Engineer: The target is the TrpR-like protein YerC/YecD from Bacillota, with this sequence: MEEYHSILESKEMDFLCDMILTLKDREDCYRFFEDIFTITEIKSAEQRLHVAKMLYEKKTYQEIAHETGASTATISRVNRCLNYGSDGYRRVLERSKK
The starting binder is an antibody Fv, heavy chain (HC) and light chain (LC), each numbered sequentially: VH: QVQLQESGPGLVKPSETLSLTCTVSGGSINKAYIGWGWIRQPPGKGLEWIGSIFRNGNTNYNPSLKSRVTISVDTSKNQFSLKMNSMTAADTAVYYCARDVLGLVNDFLYLLLDYIDYWGQGTLVTVSS VL: QSALTQPPSVSGAPGQRVAISCTGSSALISDDNAVHWYQQLPRTAPKLLIYGKNKRPSGVPDRFSGSQSGTSASLVITGLQPEDEADYFCQSLDIILDAEVFGTGTKVTVL

Structure prediction before any mutation:
Amino acid sequence: MEEYHSILESKEMDFLCDMILTLKDREDCYRFFEDIFTITEIKSAEQRLHVAKMLYEKKTYQEIAHETGASTATISRVNRCLNYGSDGYRRVLERSKK
Amino acid sequence: QVQLQESGPGLVKPSETLSLTCTVSGGSINKAYIGWGWIRQPPGKGLEWIGSIFRNGNTNYNPSLKSRVTISVDTSKNQFSLKMNSMTAADTAVYYCARDVLGLVNDFLYLLLDYIDYWGQGTLVTVSS
Amino acid sequence: QSALTQPPSVSGAPGQRVAISCTGSSALISDDNAVHWYQQLPRTAPKLLIYGKNKRPSGVPDRFSGSQSGTSASLVITGLQPEDEADYFCQSLDIILDAEVFGTGTKVTVL
Repeated sequence: MEEYHSILESKEMDFLCDMILTLKDREDCYRFFEDIFTITEIKSAEQRLHVAKMLYEKKTYQEIAHETGASTATISRVNRCLNYGSDGYRRVLERSKK
Repeated sequence: QVQLQESGPGLVKPSETLSLTCTVSGGSINKAYIGWGWIRQPPGKGLEWIGSIFRNGNTNYNPSLKSRVTISVDTSKNQFSLKMNSMTAADTAVYYCARDVLGLVNDFLYLLLDYIDYWGQGTLVTVSS
Repeated sequence: QSALTQPPSVSGAPGQRVAISCTGSSALISDDNAVHWYQQLPRTAPKLLIYGKNKRPSGVPDRFSGSQSGTSASLVITGLQPEDEADYFCQSLDIILDAEVFGTGTKVTVL
């Protein structure tokens, strides 16, 4: 079986991943995210993750749009990533249920 | 560089099950954001998407055909297959296998993309008593 | 209605410009939901021509261009050539049904 290979693979993306892997707790995350992301970027990422969580919980598109403010297109995009993507959302959501 | 080739019978009797296989060469069938689909085209008519299967076994079917369609994948043979039950004369068509791409577009990271970048050559399936 | 509508045919003389429209509901065509285009030469499989509204894969001449606004998309062929005589299909995802939808098809005739 083939190993996982990201469509994003590059030395630059490897560096980013390695830096994220040094984050040890929530404070590290806040500090790093505050420095590396714009407010718009991080709010958009949080919204997509919230959408993914609600989709994982089998909520309807209407419920998700109401709760998160996400557009139908955003919800559809996240749904397709959740079902057809790299399992990135599923992996973290499943791990977080502990 | 990816190539897709359909194989299977060209003649199916009414009420019987169509079984087609698509062999993928020049690339792995097991990739994230890549789906493997079937599309059909009745002679002289337009294209109809039948369904697609993705690396984790999730399937997505045309709602009008869902009740009689099964798509499966065999990663060890780098193949995916179509089974369609209860064939009728209306199902006579050229059947194409295809690669679906749910890709990133550099300028529009959040655009919904679901396009077909590689098509098989097509195989005519005739449903005749 | 969950359909992508195209004119049945368009025609032009060599060197001229032709345009093919593709219209549908907001579930099929929107700023966040891209239309793709395929060329089908006679008795051959379709081939990807334009994806993501306006992007050309390698090998597609720049006389083919795509655009999209509102619930409408357009494929334009400039400098029409005899080998452009083919059927052209738009395609998108119905984001409510999670289903791929092809347009009704347009035959381009070179006069």
Every structure and every binding change here is computed by a model that scores predicted interfaces; none is measured. The first mutant carries HC Y33D in CDR-H1, HC T59I in CDR-H2, HC L111F in CDR-H3 and LC L93D in CDR-L3. How does it do?

Analyst: It is predicted to bind worse than the start. HC Y33 packs against target C81 and G85 and shares a backbone-to-backbone hydrogen bond with Y84. LC L93 packs on R80, while HC T59 and HC L111 only graze Y84 and R77. The model can't place the mutant reliably, so its new contacts are unknown. One likely factor is that aspartate has no aromatic ring to replace tyrosine's packing.

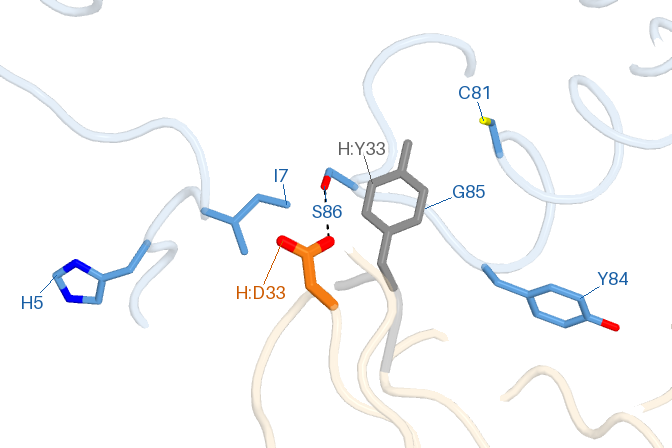
HC Y33D near target H5, I7, C81, Y84, G85 and S86, with the old side chain gray, the new one orange and the target blue. These views use one predicted model apiece and draw its polar contacts as dashes; the text follows the consensus of the predictions, so the two can differ.

Engineer: Back to the start, then. What do four CDR-H3 mutations do together: HC G103D, N106G, Y110G and D114E?

Analyst: This mutant scores above the start, so all four carry forward. Glutamate at HC 114 keeps aspartate's salt bridge with target R80. HC D103 now sits lightly against R77, where glycine had no contact. HC Y110 loses a slight touch on R77, and HC 106 has no steady contact either way. LC D32 gives up its packing on A73. The added negative charge near R77 may help, but the four mutations aren't separated.

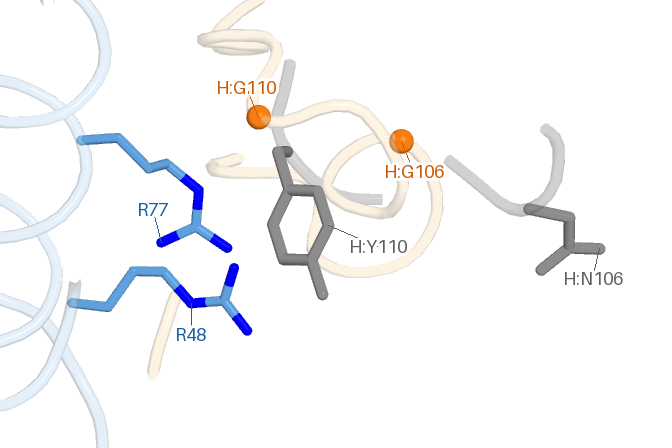
HC Y110G and HC N106G, shown with target R48 and R77.

Engineer: On that design, what about HC Y33D again, with F54M and R55K in CDR-H2 and L112R in CDR-H3?

Analyst: It is expected to be a far weaker binder, and the best design so far stands. HC F54 packs on target Y84, HC L112 packs on R77, and HC R55 lies loosely by G85, S86 and D87. None of the replacements is placed with confidence. Losing two aromatic rings at once, at HC 33 and HC 54, is a plausible cause, though the other two mutations may contribute.

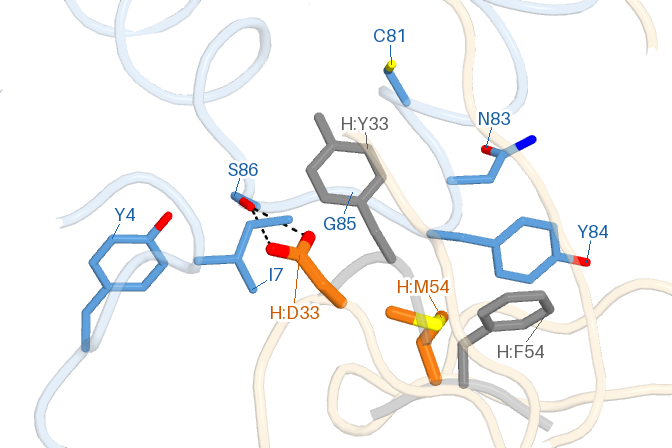
HC Y33D and HC F54M beside target Y4, I7, C81, N83, Y84, G85 and S86.

Engineer: Next come HC L102I and G110Y in CDR-H3, with LC D32S in CDR-L1 and I95M in CDR-L3. What changes?

Analyst: Almost nothing: its score is level with the best design so far, and the mutations are not kept. The contacts do move. HC I102 trades target R77 and R80 for Y84, and HC Y110 packs on R48, T74, R77 and V78. LC S32 loses the hydrogen bond that D32 made to S71, while LC M95 still packs on T72, A73 and S76, as isoleucine did. Gains and losses may simply cancel.

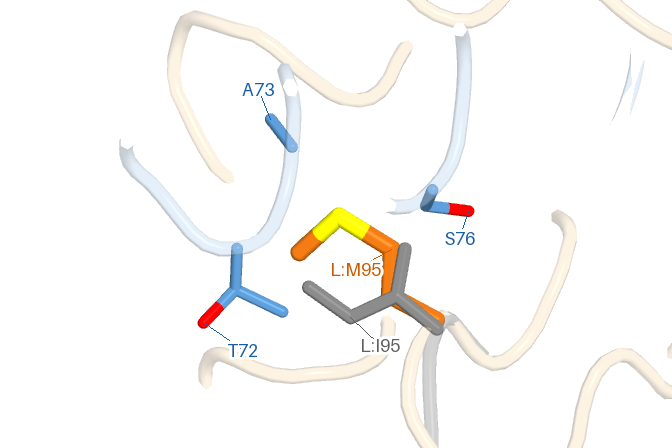
LC I95M with target T72, A73 and S76.

Engineer: Does HC N30S in CDR-H1, paired with HC V105L in CDR-H3, matter?

Analyst: The pair is computed to be neutral, so neither mutation is adopted. HC 30 brushes target E2 as asparagine or as serine, and HC 105 has no steady contact with either side chain. With so little touching the target, little change is what one would expect.

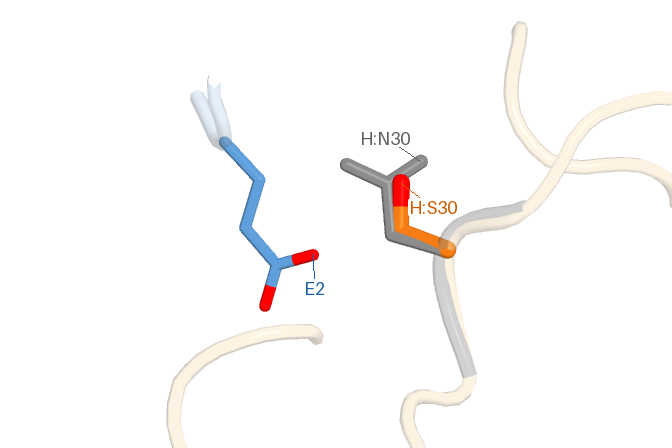
HC N30S and target E2.

Engineer: And HC R55H in CDR-H2 with HC D107G in CDR-H3?

Analyst: This one is computed to be favorable, and both mutations stay. HC H55 hydrogen-bonds to the backbone of target G85, where arginine made only loose contacts. HC D107 had packed on R77 and formed a salt bridge with it; glycine leaves just a light touch on R48 and R77. HC A32 also gains packing on G85. The histidine's new bond may outweigh the lost salt bridge, but the pair doesn't prove it.

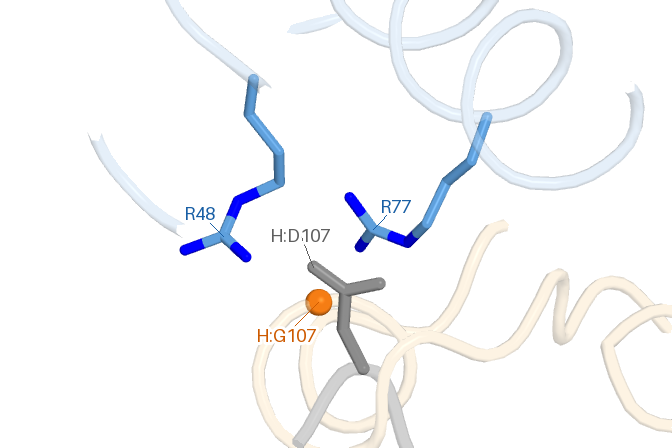
HC D107G, drawn with target R48 and R77.

Engineer: Now two CDR-L3 mutations, LC I95S and LC D98E. What is the result?

Analyst: The mutant is predicted to bind better, and it becomes the best design so far. LC S95 packs only on target T72, giving up A73 and S76, but adds a hydrogen bond to T72. LC E98 keeps the salt bridge with R80, packs on S76 and hydrogen-bonds to Y61 and S76. Nearby, HC L112 gains packing on A73 and S76, while HC L104 loses L8. The extra polar contacts probably help, with credit shared between the two mutations.

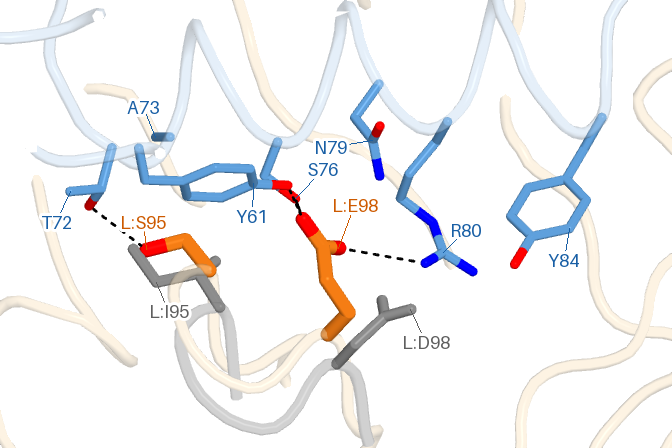
LC I95S and LC D98E among target Y61, T72, A73, S76, N79, R80 and Y84.

Engineer: Suppose HC N30S returns, this time with HC Y33G.

Analyst: That mutant scores below the best design so far and is dropped. HC G33 keeps the backbone bond with target Y84 but loses the tyrosine's packing on C81, G85 and S86. Its neighbor HC A32 also comes off G85 and S86, though HC L102 gains Y84. Glycine has no side chain to fill that space, and N30S was neutral in its earlier pairing, so Y33G is the likelier cause.

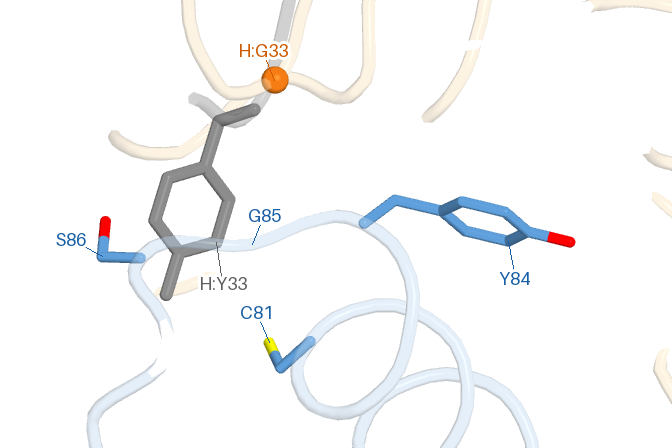
HC Y33G with target C81, Y84, G85 and S86.

Engineer: What if HC H55R restores the original arginine, alongside HC G106L?

Analyst: It is expected to be a weaker binder, so histidine and glycine remain. HC H55 packs on target Y84 and hydrogen-bonds to the backbone of G85; arginine only hovers near G85, S86 and D87. HC L106 does gain packing on I7, but HC L104 leaves I7 for R77, and HC D103 loses its backbone bond to R77. Losing the histidine contacts is a reasonable explanation, though G106L could share the blame.

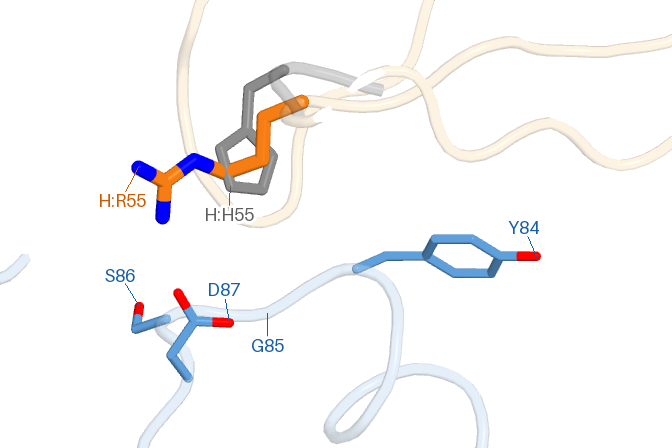
HC H55R by target Y84, G85, S86 and D87.

Engineer: The next mutant has HC A32P in CDR-H1, HC L102M and L112R in CDR-H3, and LC D32E in CDR-L1. Where does it land?

Analyst: Above the best design so far in predicted binding, so all four carry forward. HC P32 still packs on target G85 and S86. HC M102 reaches R80, C81 and Y84, where leucine packed on R80 alone, and LC E32 adds T74 to the hydrogen bond with S71. HC Y33 now hydrogen-bonds to S86 and its backbone. There are costs: HC R112 only skims R77 and C81, and LC E98 loses its salt bridge with R80. Methionine's long, flexible side chain may help, but nothing isolates it.

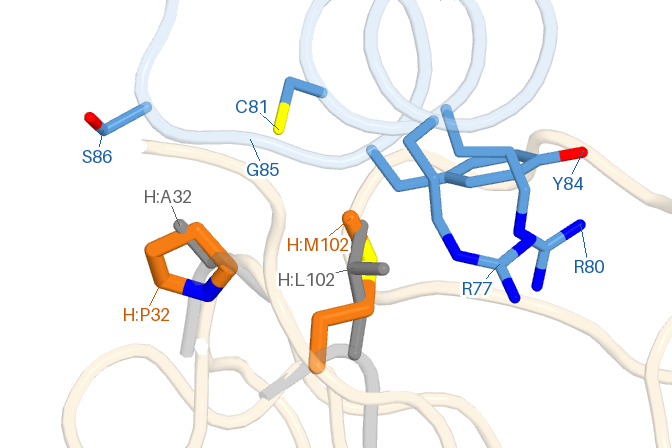
HC A32P and HC L102M around target R77, R80, C81, Y84, G85 and S86.

Engineer: How do HC F54L and N58P in CDR-H2 combine with LC S30A in CDR-L1 and LC E98S in CDR-L3?

Analyst: Badly: the mutant is predicted to bind far worse, and none of it is kept. HC F54 and HC N58 both pack on target Y84, and N58 also hydrogen-bonds to the backbone of N83. LC E98 packs on S76 and bonds to Y61, S76 and N79; LC S30 merely grazes A73. The new pose is unreliable. Proline cannot supply asparagine's side-chain hydrogen bond, which may be part of the loss.

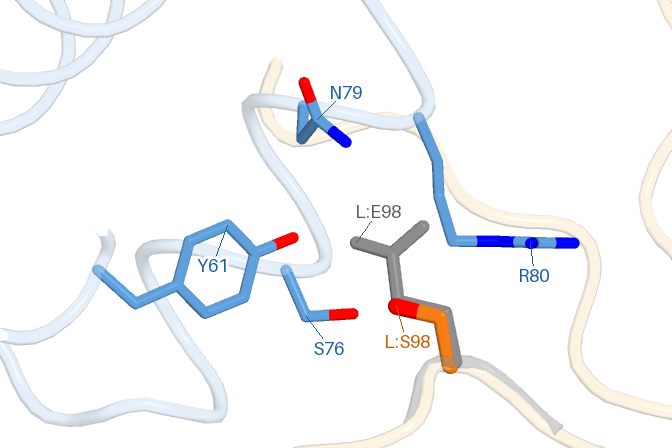
LC E98S laid onto the earlier design's pose, with target Y61, S76, N79 and R80.

Engineer: Would HC F54W, LC E32L, LC L93W and LC S95I fare differently?

Analyst: No, this combination is computed to be strongly unfavorable. It puts at risk HC F54's packing on target Y84, LC E32's hydrogen bonds to S71 and T74, LC L93's packing on R77 and R80, and LC S95's bond to T72. The model gives no dependable placement for the replacements. Leucine and isoleucine cannot make the side-chain hydrogen bonds of glutamate and serine, a likely contributor among four changes.

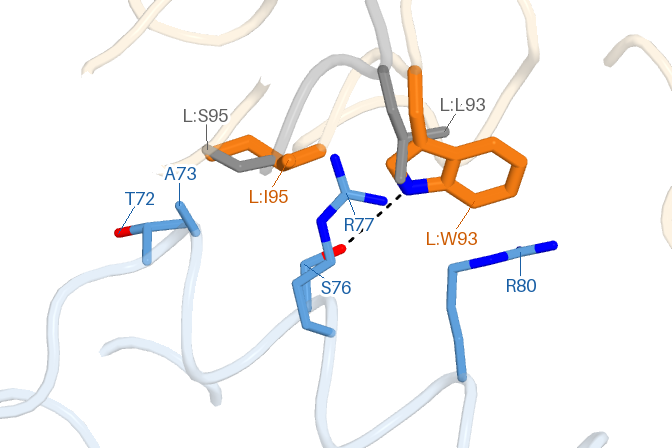
LC S95I and LC L93W facing target T72, A73, S76, R77 and R80.

Engineer: Then HC P32D and Y33L in CDR-H1, HC L111M in CDR-H3 and LC L93F in CDR-L3?

Analyst: This mutant scores far below the best design so far. HC P32 and HC Y33 both pack on target G85 and S86, and Y33 also hydrogen-bonds to S86 and its backbone. HC L111 packs on T74, and LC L93 on R77 and R80. The mutant's own contacts can't be read with confidence. Leucine at HC 33 cannot form tyrosine's side-chain hydrogen bonds, which may explain some of the drop.

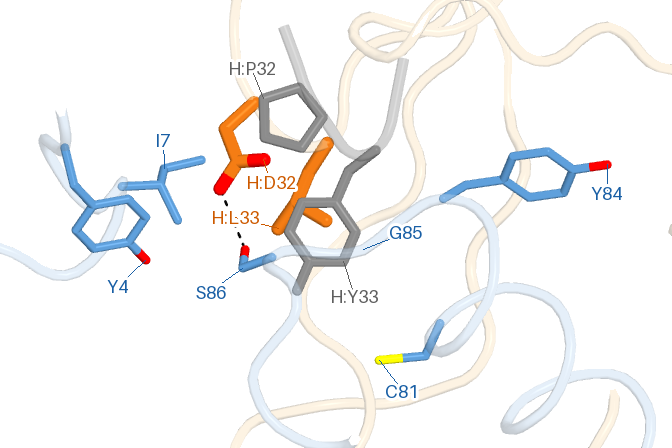
HC Y33L and HC P32D near target Y4, I7, C81, Y84, G85 and S86.

Engineer: What about only two mutations, HC N60D in CDR-H2 and HC M102I in CDR-H3?

Analyst: It is expected to be a far weaker binder, even though HC D60 gains a salt bridge with target R80 and packing on Y84. HC I102 keeps Y84 but loses R80 and C81. HC Y33 regains C81 but loses its packing on S86 and both side-chain hydrogen bonds there. HC R112 picks up S76 and R77. The losses around HC 102 and HC 33 may outweigh the new charge pair.

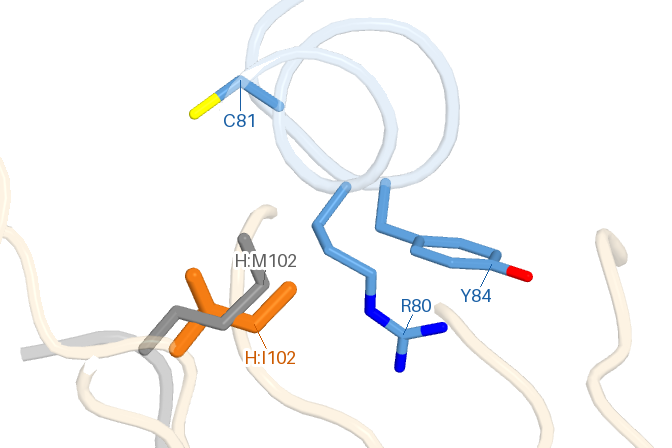
HC M102I with target R80, C81 and Y84.

Engineer: And HC Y33S, T59P, L109Y and L111R together?

Analyst: Predicted binding is far worse again, so the best design so far is unchanged. Besides HC Y33's contacts with target Y84, G85 and S86, the mutations disturb HC L109, whose backbone bonds to R48, and HC L111, which packs on T74. HC T59 only brushes Y84. No trustworthy pose emerges. Serine is much smaller than tyrosine and probably leaves packing unfilled, but the other mutations may matter too.

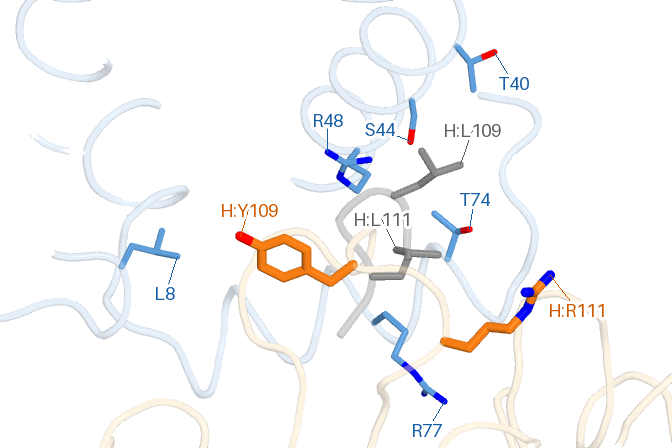
HC L109Y and HC L111R laid onto the earlier design's pose, with target L8, T40, S44, R48, T74 and R77.

Engineer: Does HC M102I behave differently when paired with HC L111I?

Analyst: It does not; the pair is computed to be highly unfavorable. HC I102 again keeps target Y84 and loses R80 and C81, and HC Y33 again loses its hydrogen bonds to S86 while regaining C81. HC I111 gives up T74 for a light touch on R77, and HC L109 loses its backbone bond to R48. LC E98 recovers a salt bridge with R80, to no overall benefit. Isoleucine's shorter reach than methionine's is a suspect in both pairs, though neither tests it alone.

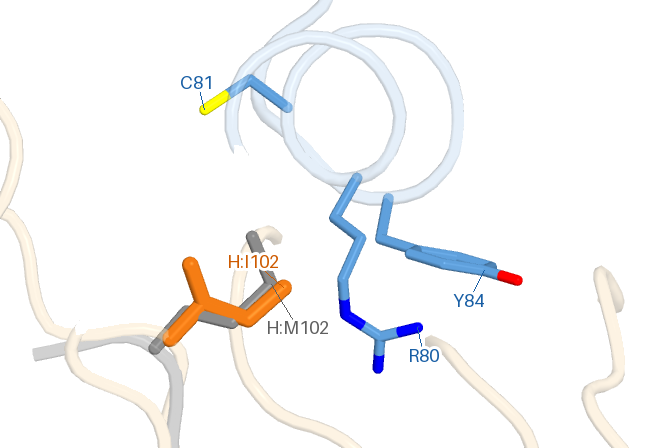
HC M102I beside target R80, C81 and Y84, in the pairing with HC L111I.

Engineer: What happens with HC F54L, HC L104V, HC G110V and LC L93T?

Analyst: The mutant scores far below the best design so far and is set aside. HC F54 packs on target Y84, HC L104 on I7 and L8, and LC L93 on R77 and R80; HC G110 barely meets R48. The replacements have no reliable placement. Leucine at HC 54 and valine at HC 104 are smaller than the residues they replace, so they may fill less of the surface.

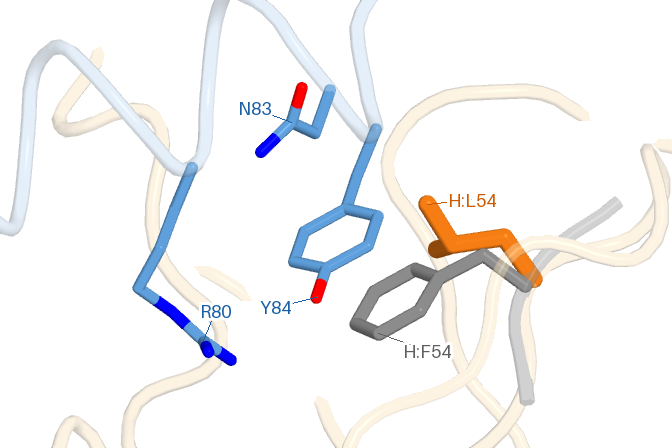
HC F54L laid onto the earlier design's pose, with target R80, N83 and Y84.

Engineer: Which design is best overall, and what does this target want?

Analyst: The best is the mutant that added HC A32P, L102M, L112R and LC D32E to the earlier gains. It is predicted to bind far better than the start, with moderate confidence in its interface: VH: QVQLQESGPGLVKPSETLSLTCTVSGGSINKPYIGWGWIRQPPGKGLEWIGSIFHNGNTNYNPSLKSRVTISVDTSKNQFSLKMNSMTAADTAVYYCARDVMDLVGGFLGLRLEYIDYWGQGTLVTVSS VL: QSALTQPPSVSGAPGQRVAISCTGSSALISDENAVHWYQQLPRTAPKLLIYGKNKRPSGVPDRFSGSQSGTSASLVITGLQPEDEADYFCQSLDSILEAEVFGTGTKVTVL

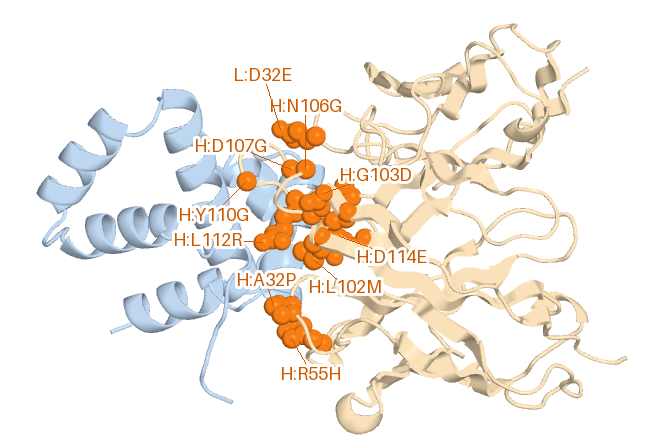
The whole final complex, target pale blue and binder pale orange, with side chains that differ from the start as orange spheres.

Analyst: The predictions favor an aromatic, hydrogen-bonding side chain at HC 33, against target Y84, G85 and S86: mutants with aspartate, glycine, leucine or serine there all lose. They favor phenylalanine at HC 54 on Y84, with methionine, leucine and tryptophan all in losing mutants, and histidine over arginine at HC 55. HC N58 is best left polar, bonding to N83.

In CDR-H3, keep leucine at HC 104 for I7 and L8 and at HC 111 for T74, and an acid at HC 114 for R80. Methionine suits HC 102 in the final design, though isoleucine was neutral in an earlier one.

On the light chain, leucine at LC 93 suits R77 and R80, serine at LC 95 suits T72, and glutamate at LC 32 and LC 98 suits the polar helix surface.

Avoid trimming the HC 33 and HC 54 rings, swapping light-chain polar groups for greasy ones, or trusting one new salt bridge to rescue a design. Most of these mutations were tested in groups, so each lesson is a lead to test singly.